Q: A leucine in a glycine-rich loop sits among the contacts between this target, an SMI1/KNR4 family protein from Verrucomicrobiaceae, and a designed nanobody.

The target is: MSASVLKLEKRLGISLPADYRSFLVAHRDRLLDHARVFLPPRSGVVDSLLTADELLKNDDRKQIGIPEKSLMCIGGNLLGGYLYTKVSSDALGQIHYMERYEFREQFPSFSAFLDDTQPEAA

The starting nanobody is: QVQLVESGGGLVQAGGSLRLSCAVSGRILSLDVMGWFRQAPGKEREFVATILGSGSSTLYADSVKGRFTISRDTAKNMVFLQMNSLKIEDTALYYCAVMKRNTDSDDNGGPFSYYWGQGTQVTVSS

Computed backbone of the complex, before any changes:
Amino acid sequence: MSASVLKLEKRLGISLPADYRSFLVAHRDRLLDHARVFLPPRSGVVDSLLTADELLKNDDRKQIGIPEKSLMCIGGNLLGGYLYTKVSSDALGQIHYMERYEFREQFPSFSAFLDDTQPEAA
Amino acid sequence: QVQLVESGGGLVQAGGSLRLSCAVSGRILSLDVMGWFRQAPGKEREFVATILGSGSSTLYADSVKGRFTISRDTAKNMVFLQMNSLKIEDTALYYCAVMKRNTDSDDNGGPFSYYWGQGTQVTVSS
């Protein structure tokens, strides 16, 4: 169990959903090639997902374009898009994609987000 | 902290080839993301291709897949875009860009910093 994930949960005052928590534990030291996928219907690209250590260093849930306290930024892309997960008890674990200051896509869970993405075909 | 200079644009006939270069000043780590974007007049800037700072893991827009190749020379700190089988619709201002992961808390913005070049014009004629 990653110490960084436990510290993050303590700071947030919640337990992360199991699917996202398992991702953070498995990928603590490297962003995966598999996290670089197109969003449906190929409208954007998610290039980077943050590690638990990087999430801990971001000591506030500062707005990136909007003030929203219940969302935590978990990734982004070169288009200036940002991926968020809900960290409040209402809708815990929902995934939101924002680009150019507008929320463009929403997924009910991290697993649903991953299932809806298409990896780059070589 | 990071500066990007594109070169290699120009006028080329449809079906031709062109190679764009991006000279990068500043440190690029293996998980930073580098890429090429383009903007035609009256259109939004669009994704063309990205590559990790390590030189691995490439992604391409569907419109250029099979025709364009992104590559990286880590020793010279450069990124290239080889453009083959050019079409009139490839005409655009091409930008090199970098997204760095912020490893120290920078109070200027969230977990990423973005750097863009000034662009190099590619014009494809019939």

What surrounds that leucine?

A: It is target L78, met by binder V33, F37, T50, M99 and Y114. Numbering runs sequentially along each chain, without an antibody scheme. All structures and binding changes here are computed, and none is confirmed by measurement.

Q: The first trial combines L31I and V33P in CDR1 with T103F and Y114R in CDR3. Binder L31 touches target R30, V33 touches D47 and L78, and T103 makes a backbone hydrogen bond with K57. Y114 lies against target L78, G80 and Y82, hydrogen bonding to Y82 and the N77 backbone. What happens?

A: The set is predicted to be beneficial and becomes the current lead. I31 meets target L31, P33 keeps the same partners, and F103 lies against L50, E54 and N58. R114 gives up L78 but adds a hydrogen bond to the G81 backbone. Arginine's several donors probably suit that backbone, though this trial alone cannot divide the credit.

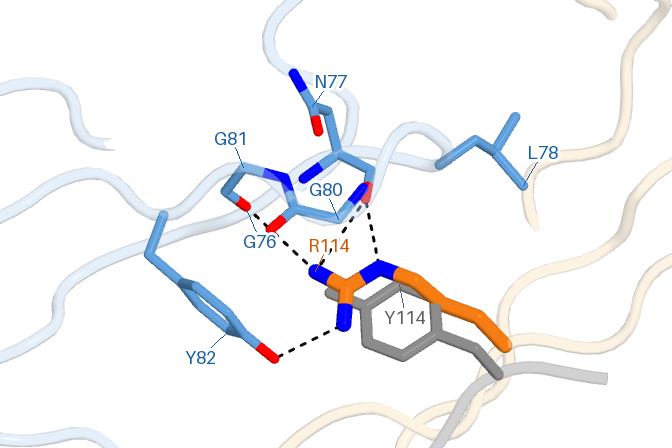
Y114R is shown with the old side chain gray, the new one orange, and target residues including N77, G81 and Y82 blue. Only one of the repeated predictions is pictured each time, with dashes for its possible hydrogen bonds; the discussion ignores those that don't recur across predictions.

Q: G110 in CDR3 only grazes target Q63 and I64. What does G110Y do?

A: Predicted affinity is lower, so glycine stays. The tyrosine rests against I64, a contact that does not explain the loss. The loop may need glycine's backbone freedom.

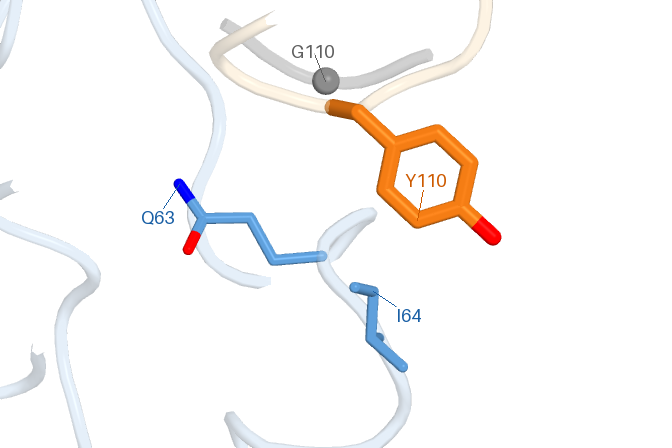
G110Y is shown beside target Q63 and I64.

Q: M99 in CDR3 lies against target N77 and L78. How does M99K fare?

A: It is computed to be strongly unfavorable and is dropped. No reliable bound arrangement emerges. Placing a charge against the nonpolar L78 is a plausible cost.

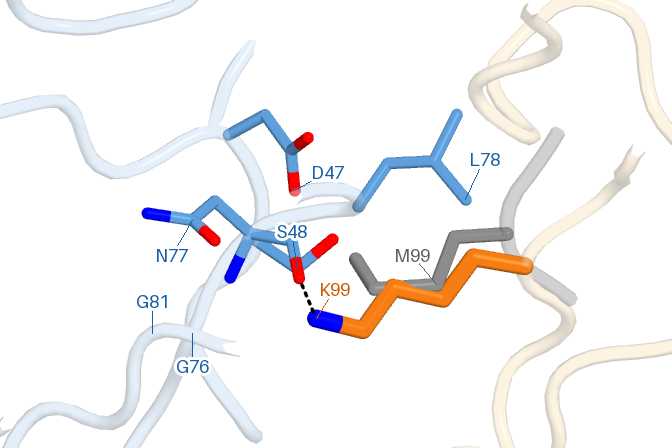
M99K is shown with target D47, N77 and L78.

Q: What about A97V, F103W, N108D and P111D, all in CDR3? A97 and N108 brush target L78 and Q63 respectively, F103 contacts L50, E54 and N58, and P111 sits on L50 and I64.

A: Predicted affinity is much lower, and the current lead stands. V97 reaches L78 and W103 adds K57, but D108 has no stable partner and D111 makes only glancing contact. The binder shifts, and its R114 loses target N77, G80 and G81. Replacing proline with a charge beside nonpolar residues may contribute, but no substitution is isolated.

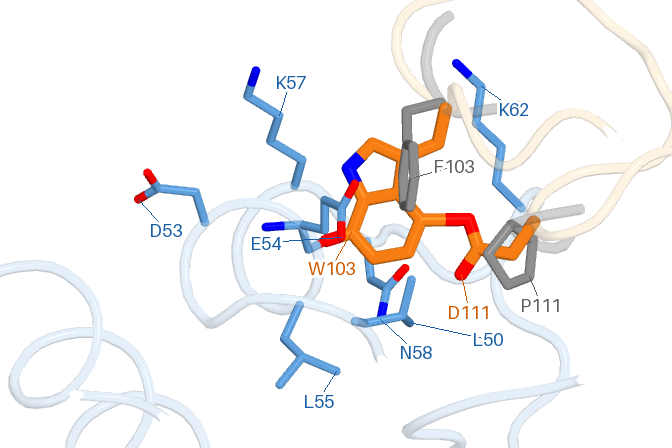
F103W and P111D are shown near target L50, E54, K57 and N58.

Q: Binder R114 hydrogen bonds to target Y82 and the backbone of N77 and G81, and rests on G80 and Y82. What does the reversal R114Y give?

A: It is predicted to be deleterious, so arginine stays. Tyrosine keeps the N77 bond and touches L78, but loses G80, G81 and Y82. This supports arginine's own contribution to the current lead, probably through bonding to several points at once.

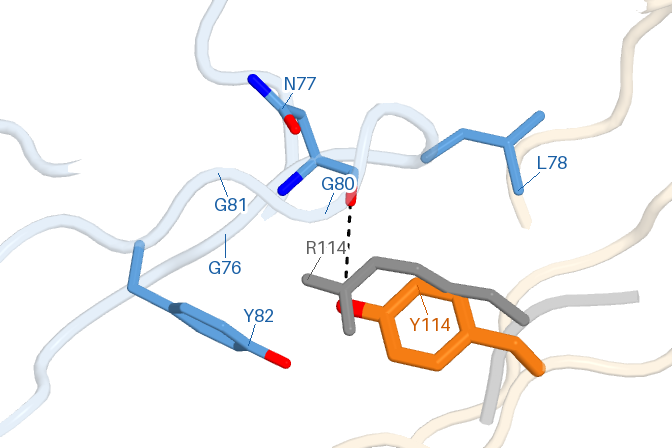
R114Y is shown with target N77, L78, G81 and Y82.

Q: And R114V, starting from those same contacts?

A: This is computed to be unfavorable and is not kept. Valine touches only target L78. Its short side chain cannot hydrogen bond, and nonpolar contact apparently does not compensate.

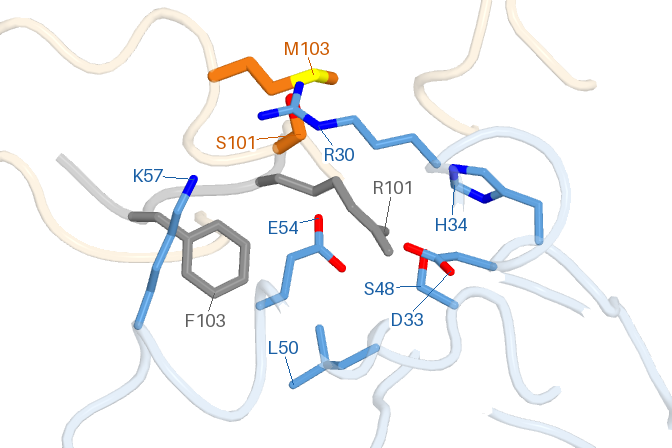
F103M and R101S are overlaid on the earlier pose near target L50, E54 and K57.

Q: Those two substitutions belong to the trial just before R114V, which combines S57T, R101S, F103M and R114D on the same lead. S57 in CDR2 hydrogen bonds to target R36, R101 bonds to the L49 backbone and forms a salt bridge with E54, and F103 and R114 sit as before. How does it fare?

A: The combination is predicted to be strongly deleterious and is discarded. No dependable complex is available to inspect. Removing both arginines, with their polar contacts, is a likely but unproven cause, in keeping with the R114V result.

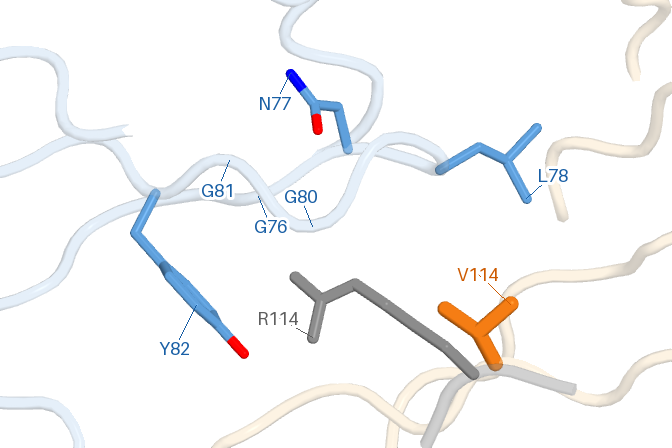
R114V is shown with target N77, L78, G81 and Y82.

Q: The next trial joins I31T, L52I, N108A and R114Y. Binder I31 contacts target L31, L52 in CDR2 skims H34, N108 skims Q63, and R114 holds its hydrogen bonds. What is the result?

A: Predicted affinity is lower, and none is carried forward. I52 gains target A35 and D47, while T31 and A108 lack stable contacts. Y114 again holds only N77 and L78, which could account for the decline, since that substitution is unfavorable alone.

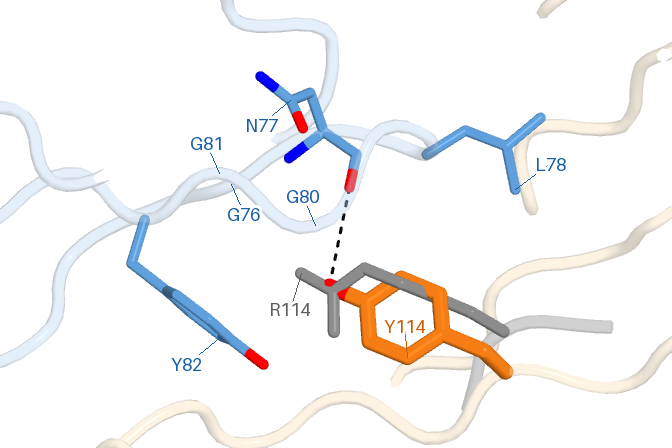
R114Y is shown against the target stretch around N77, L78 and Y82.

Q: What of L29S, S30F, L59I and R114S? L29 and S30 in CDR1 have no lasting target contact, L59 in CDR2 lies on target R36 and V45, and R114 is placed as before.

A: They are computed to be strongly unfavorable, leaving the current lead unchanged. The binder cannot be placed with confidence. Serine is probably too short to replace arginine's bonds, though the other substitutions may also matter.

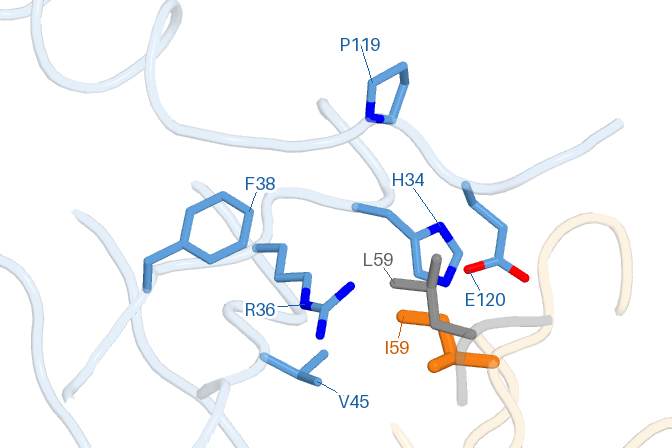
L59I is shown near target R36, F38 and V45.

Q: Binder R101 pairs with E54 on a target helix and bonds to the L49 backbone. What does R101N do alone?

A: It is predicted to be deleterious, so R101 remains. Asparagine only brushes target S48, L50 and E54. Binder P111 also loses L50, although A97 gains L78 and F112 gains C73. The shorter, neutral side chain presumably lacks the reach and charge this spot favors.

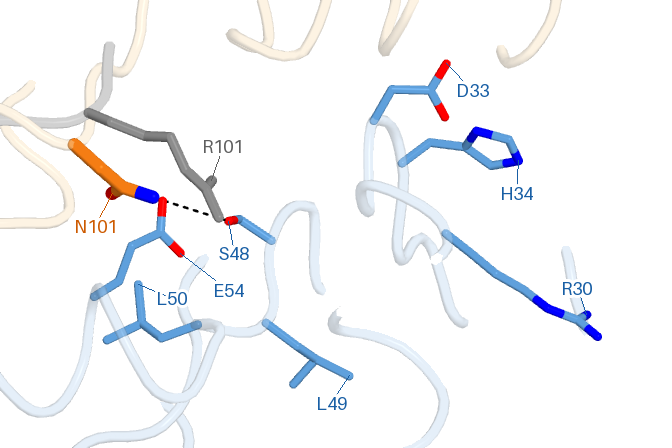
R101N is shown with target S48, L49, L50 and E54.

Q: In the current lead, T50 in CDR2 makes only faint contact with target R36, D47 and L78. How about T50M?

A: Predicted affinity is higher, and this becomes the current lead. M50 settles against D47 and L78, and binder T58 gains contact with target A122. The longer, flexible methionine likely fills space that threonine leaves open beside the leucine.

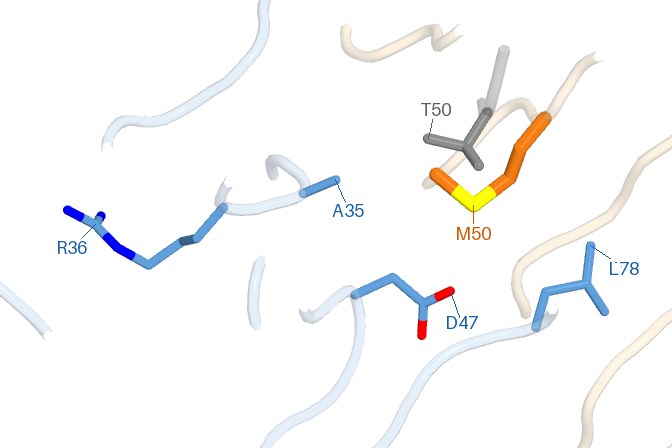
T50M is shown with target R36, D47 and L78.

Q: Now consider G35F, L52M, N102P and R114F. G35 in CDR1 grazes target L78, L52 lies on H34, N102 makes a backbone hydrogen bond with R61, and R114 bonds to N77, G81 and Y82. What follows?

A: The set is predicted to be strongly deleterious and is not adopted. It yields no trustworthy bound structure. Phenylalanine might crowd position 35 and cannot supply arginine's bonds at 114, while proline could distort CDR3, but these effects are not separable.

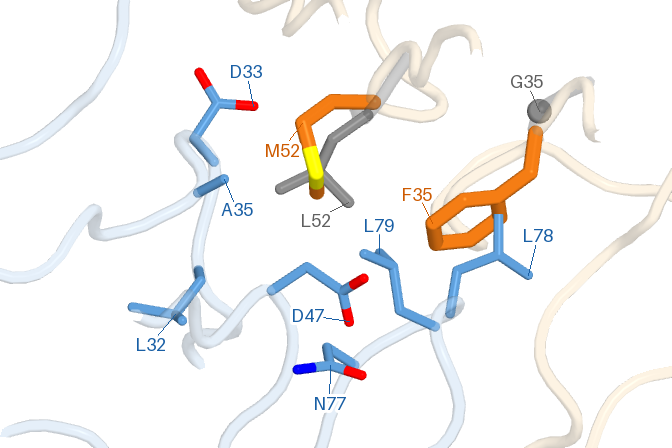
L52M and G35F are overlaid on the earlier pose near target A35, D47 and L78.

Q: What about M50Q, F103V, S105G and N108S? M50 contacts target D47 and L78, while F103 now rests on E54 and has a backbone bond with K57. S105 and N108 both brush R61, and N108 also Q63.

A: They are computed to be unfavorable, and the current lead holds. Q50 hydrogen bonds to D47 but loses L78. V103 merely skims K57, G105 skims K62, and S108 has no steady partner. Reduced packing at 50 and 103 is a reasonable guess at the cause.

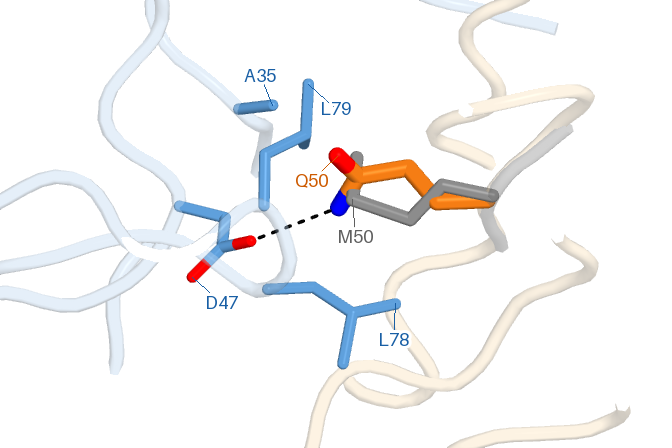
M50Q is shown beside target D47 and L78.

Q: Another trial makes G35N, L52A, S57R and D107E. G35 and D107 lightly touch target L78 and R61 respectively. L52 and S57 lie against H34, and S57 bonds to the backbone of A35 and E120. How does it compare?

A: Predicted affinity is far lower, so the set is dropped. With no reliable complex, the reason is uncertain. Arginine may not fit where the small serine approaches the target backbone.

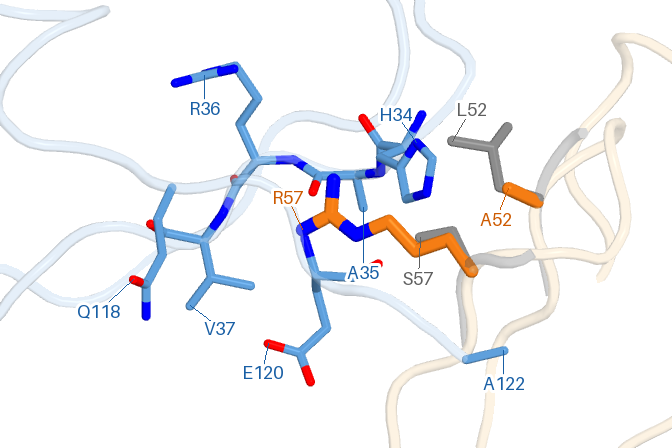
S57R and L52A are overlaid on the earlier pose near target H34, A35 and E120.

Q: And S56N, A97G, N102H and S105H? S56 in CDR2 bonds backbone to backbone with target A122, A97 grazes L78, N102 has its backbone bond with R61, and S105 brushes R61.

A: These are computed to be strongly unfavorable and are not kept. N56, H102 and H105 have no stable contacts, G97 still grazes L78, and binder T58 loses A122. Because the lost hydrogen bonds involve backbone, altered loop shapes may be responsible.

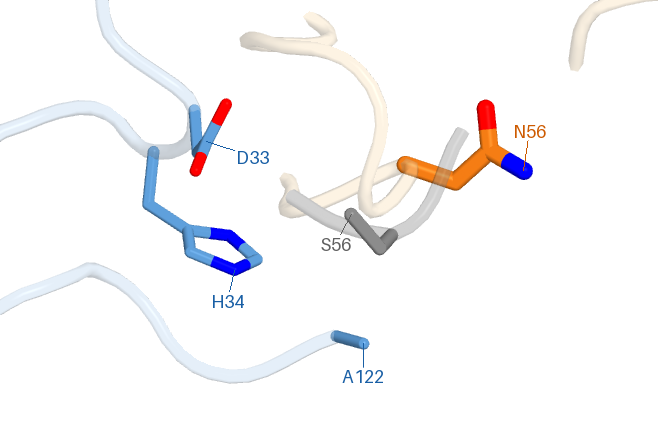
S56N is shown with target D33, H34 and A122.

Q: Which design comes out best overall?

A: The one carrying L31I, V33P, T50M, T103F and Y114R. Its predicted affinity is much higher than the starting design's, and its interface is modelled with confidence.

Its sequence is: QVQLVESGGGLVQAGGSLRLSCAVSGRILSIDPMGWFRQAPGKEREFVAMILGSGSSTLYADSVKGRFTISRDTAKNMVFLQMNSLKIEDTALYYCAVMKRNFDSDDNGGPFSRYWGQGTQVTVSS

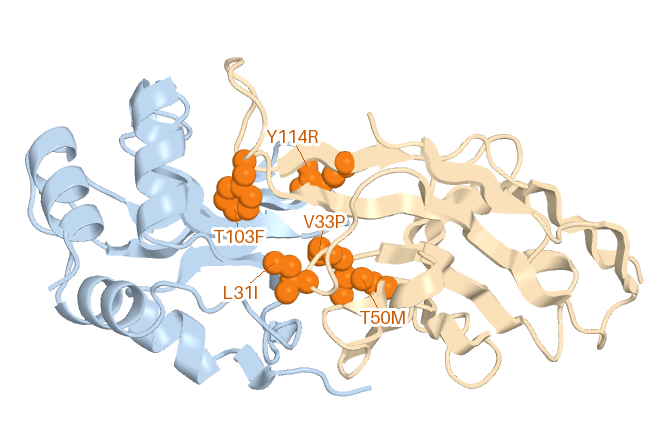
The final complex is shown with the target pale blue, the binder pale orange, and side chains that differ from the start as orange spheres.

Q: What does this target want from a binder?

A: The predictions favor nonpolar side chains around target L78 and L79, supplied by binder M50, M99 and the framework residues F37 and F47. They favor arginine at 101, reaching target E54 and the L49 backbone, and at 114, bonding to N77, G81 and Y82. Binder P111 and F112 cover target L50, F103 meets the helix, E44 pairs with target R100, and S56 and S57 bond to target backbone, though none of these is tested alone.

The predictions disfavor lysine at 99, tyrosine at 110 and every tested replacement of either arginine. More tentatively, since the evidence comes from combined substitutions, they argue against enlarging G35, putting a charge at 111 or disturbing the backbone bonds of CDR2 and CDR3.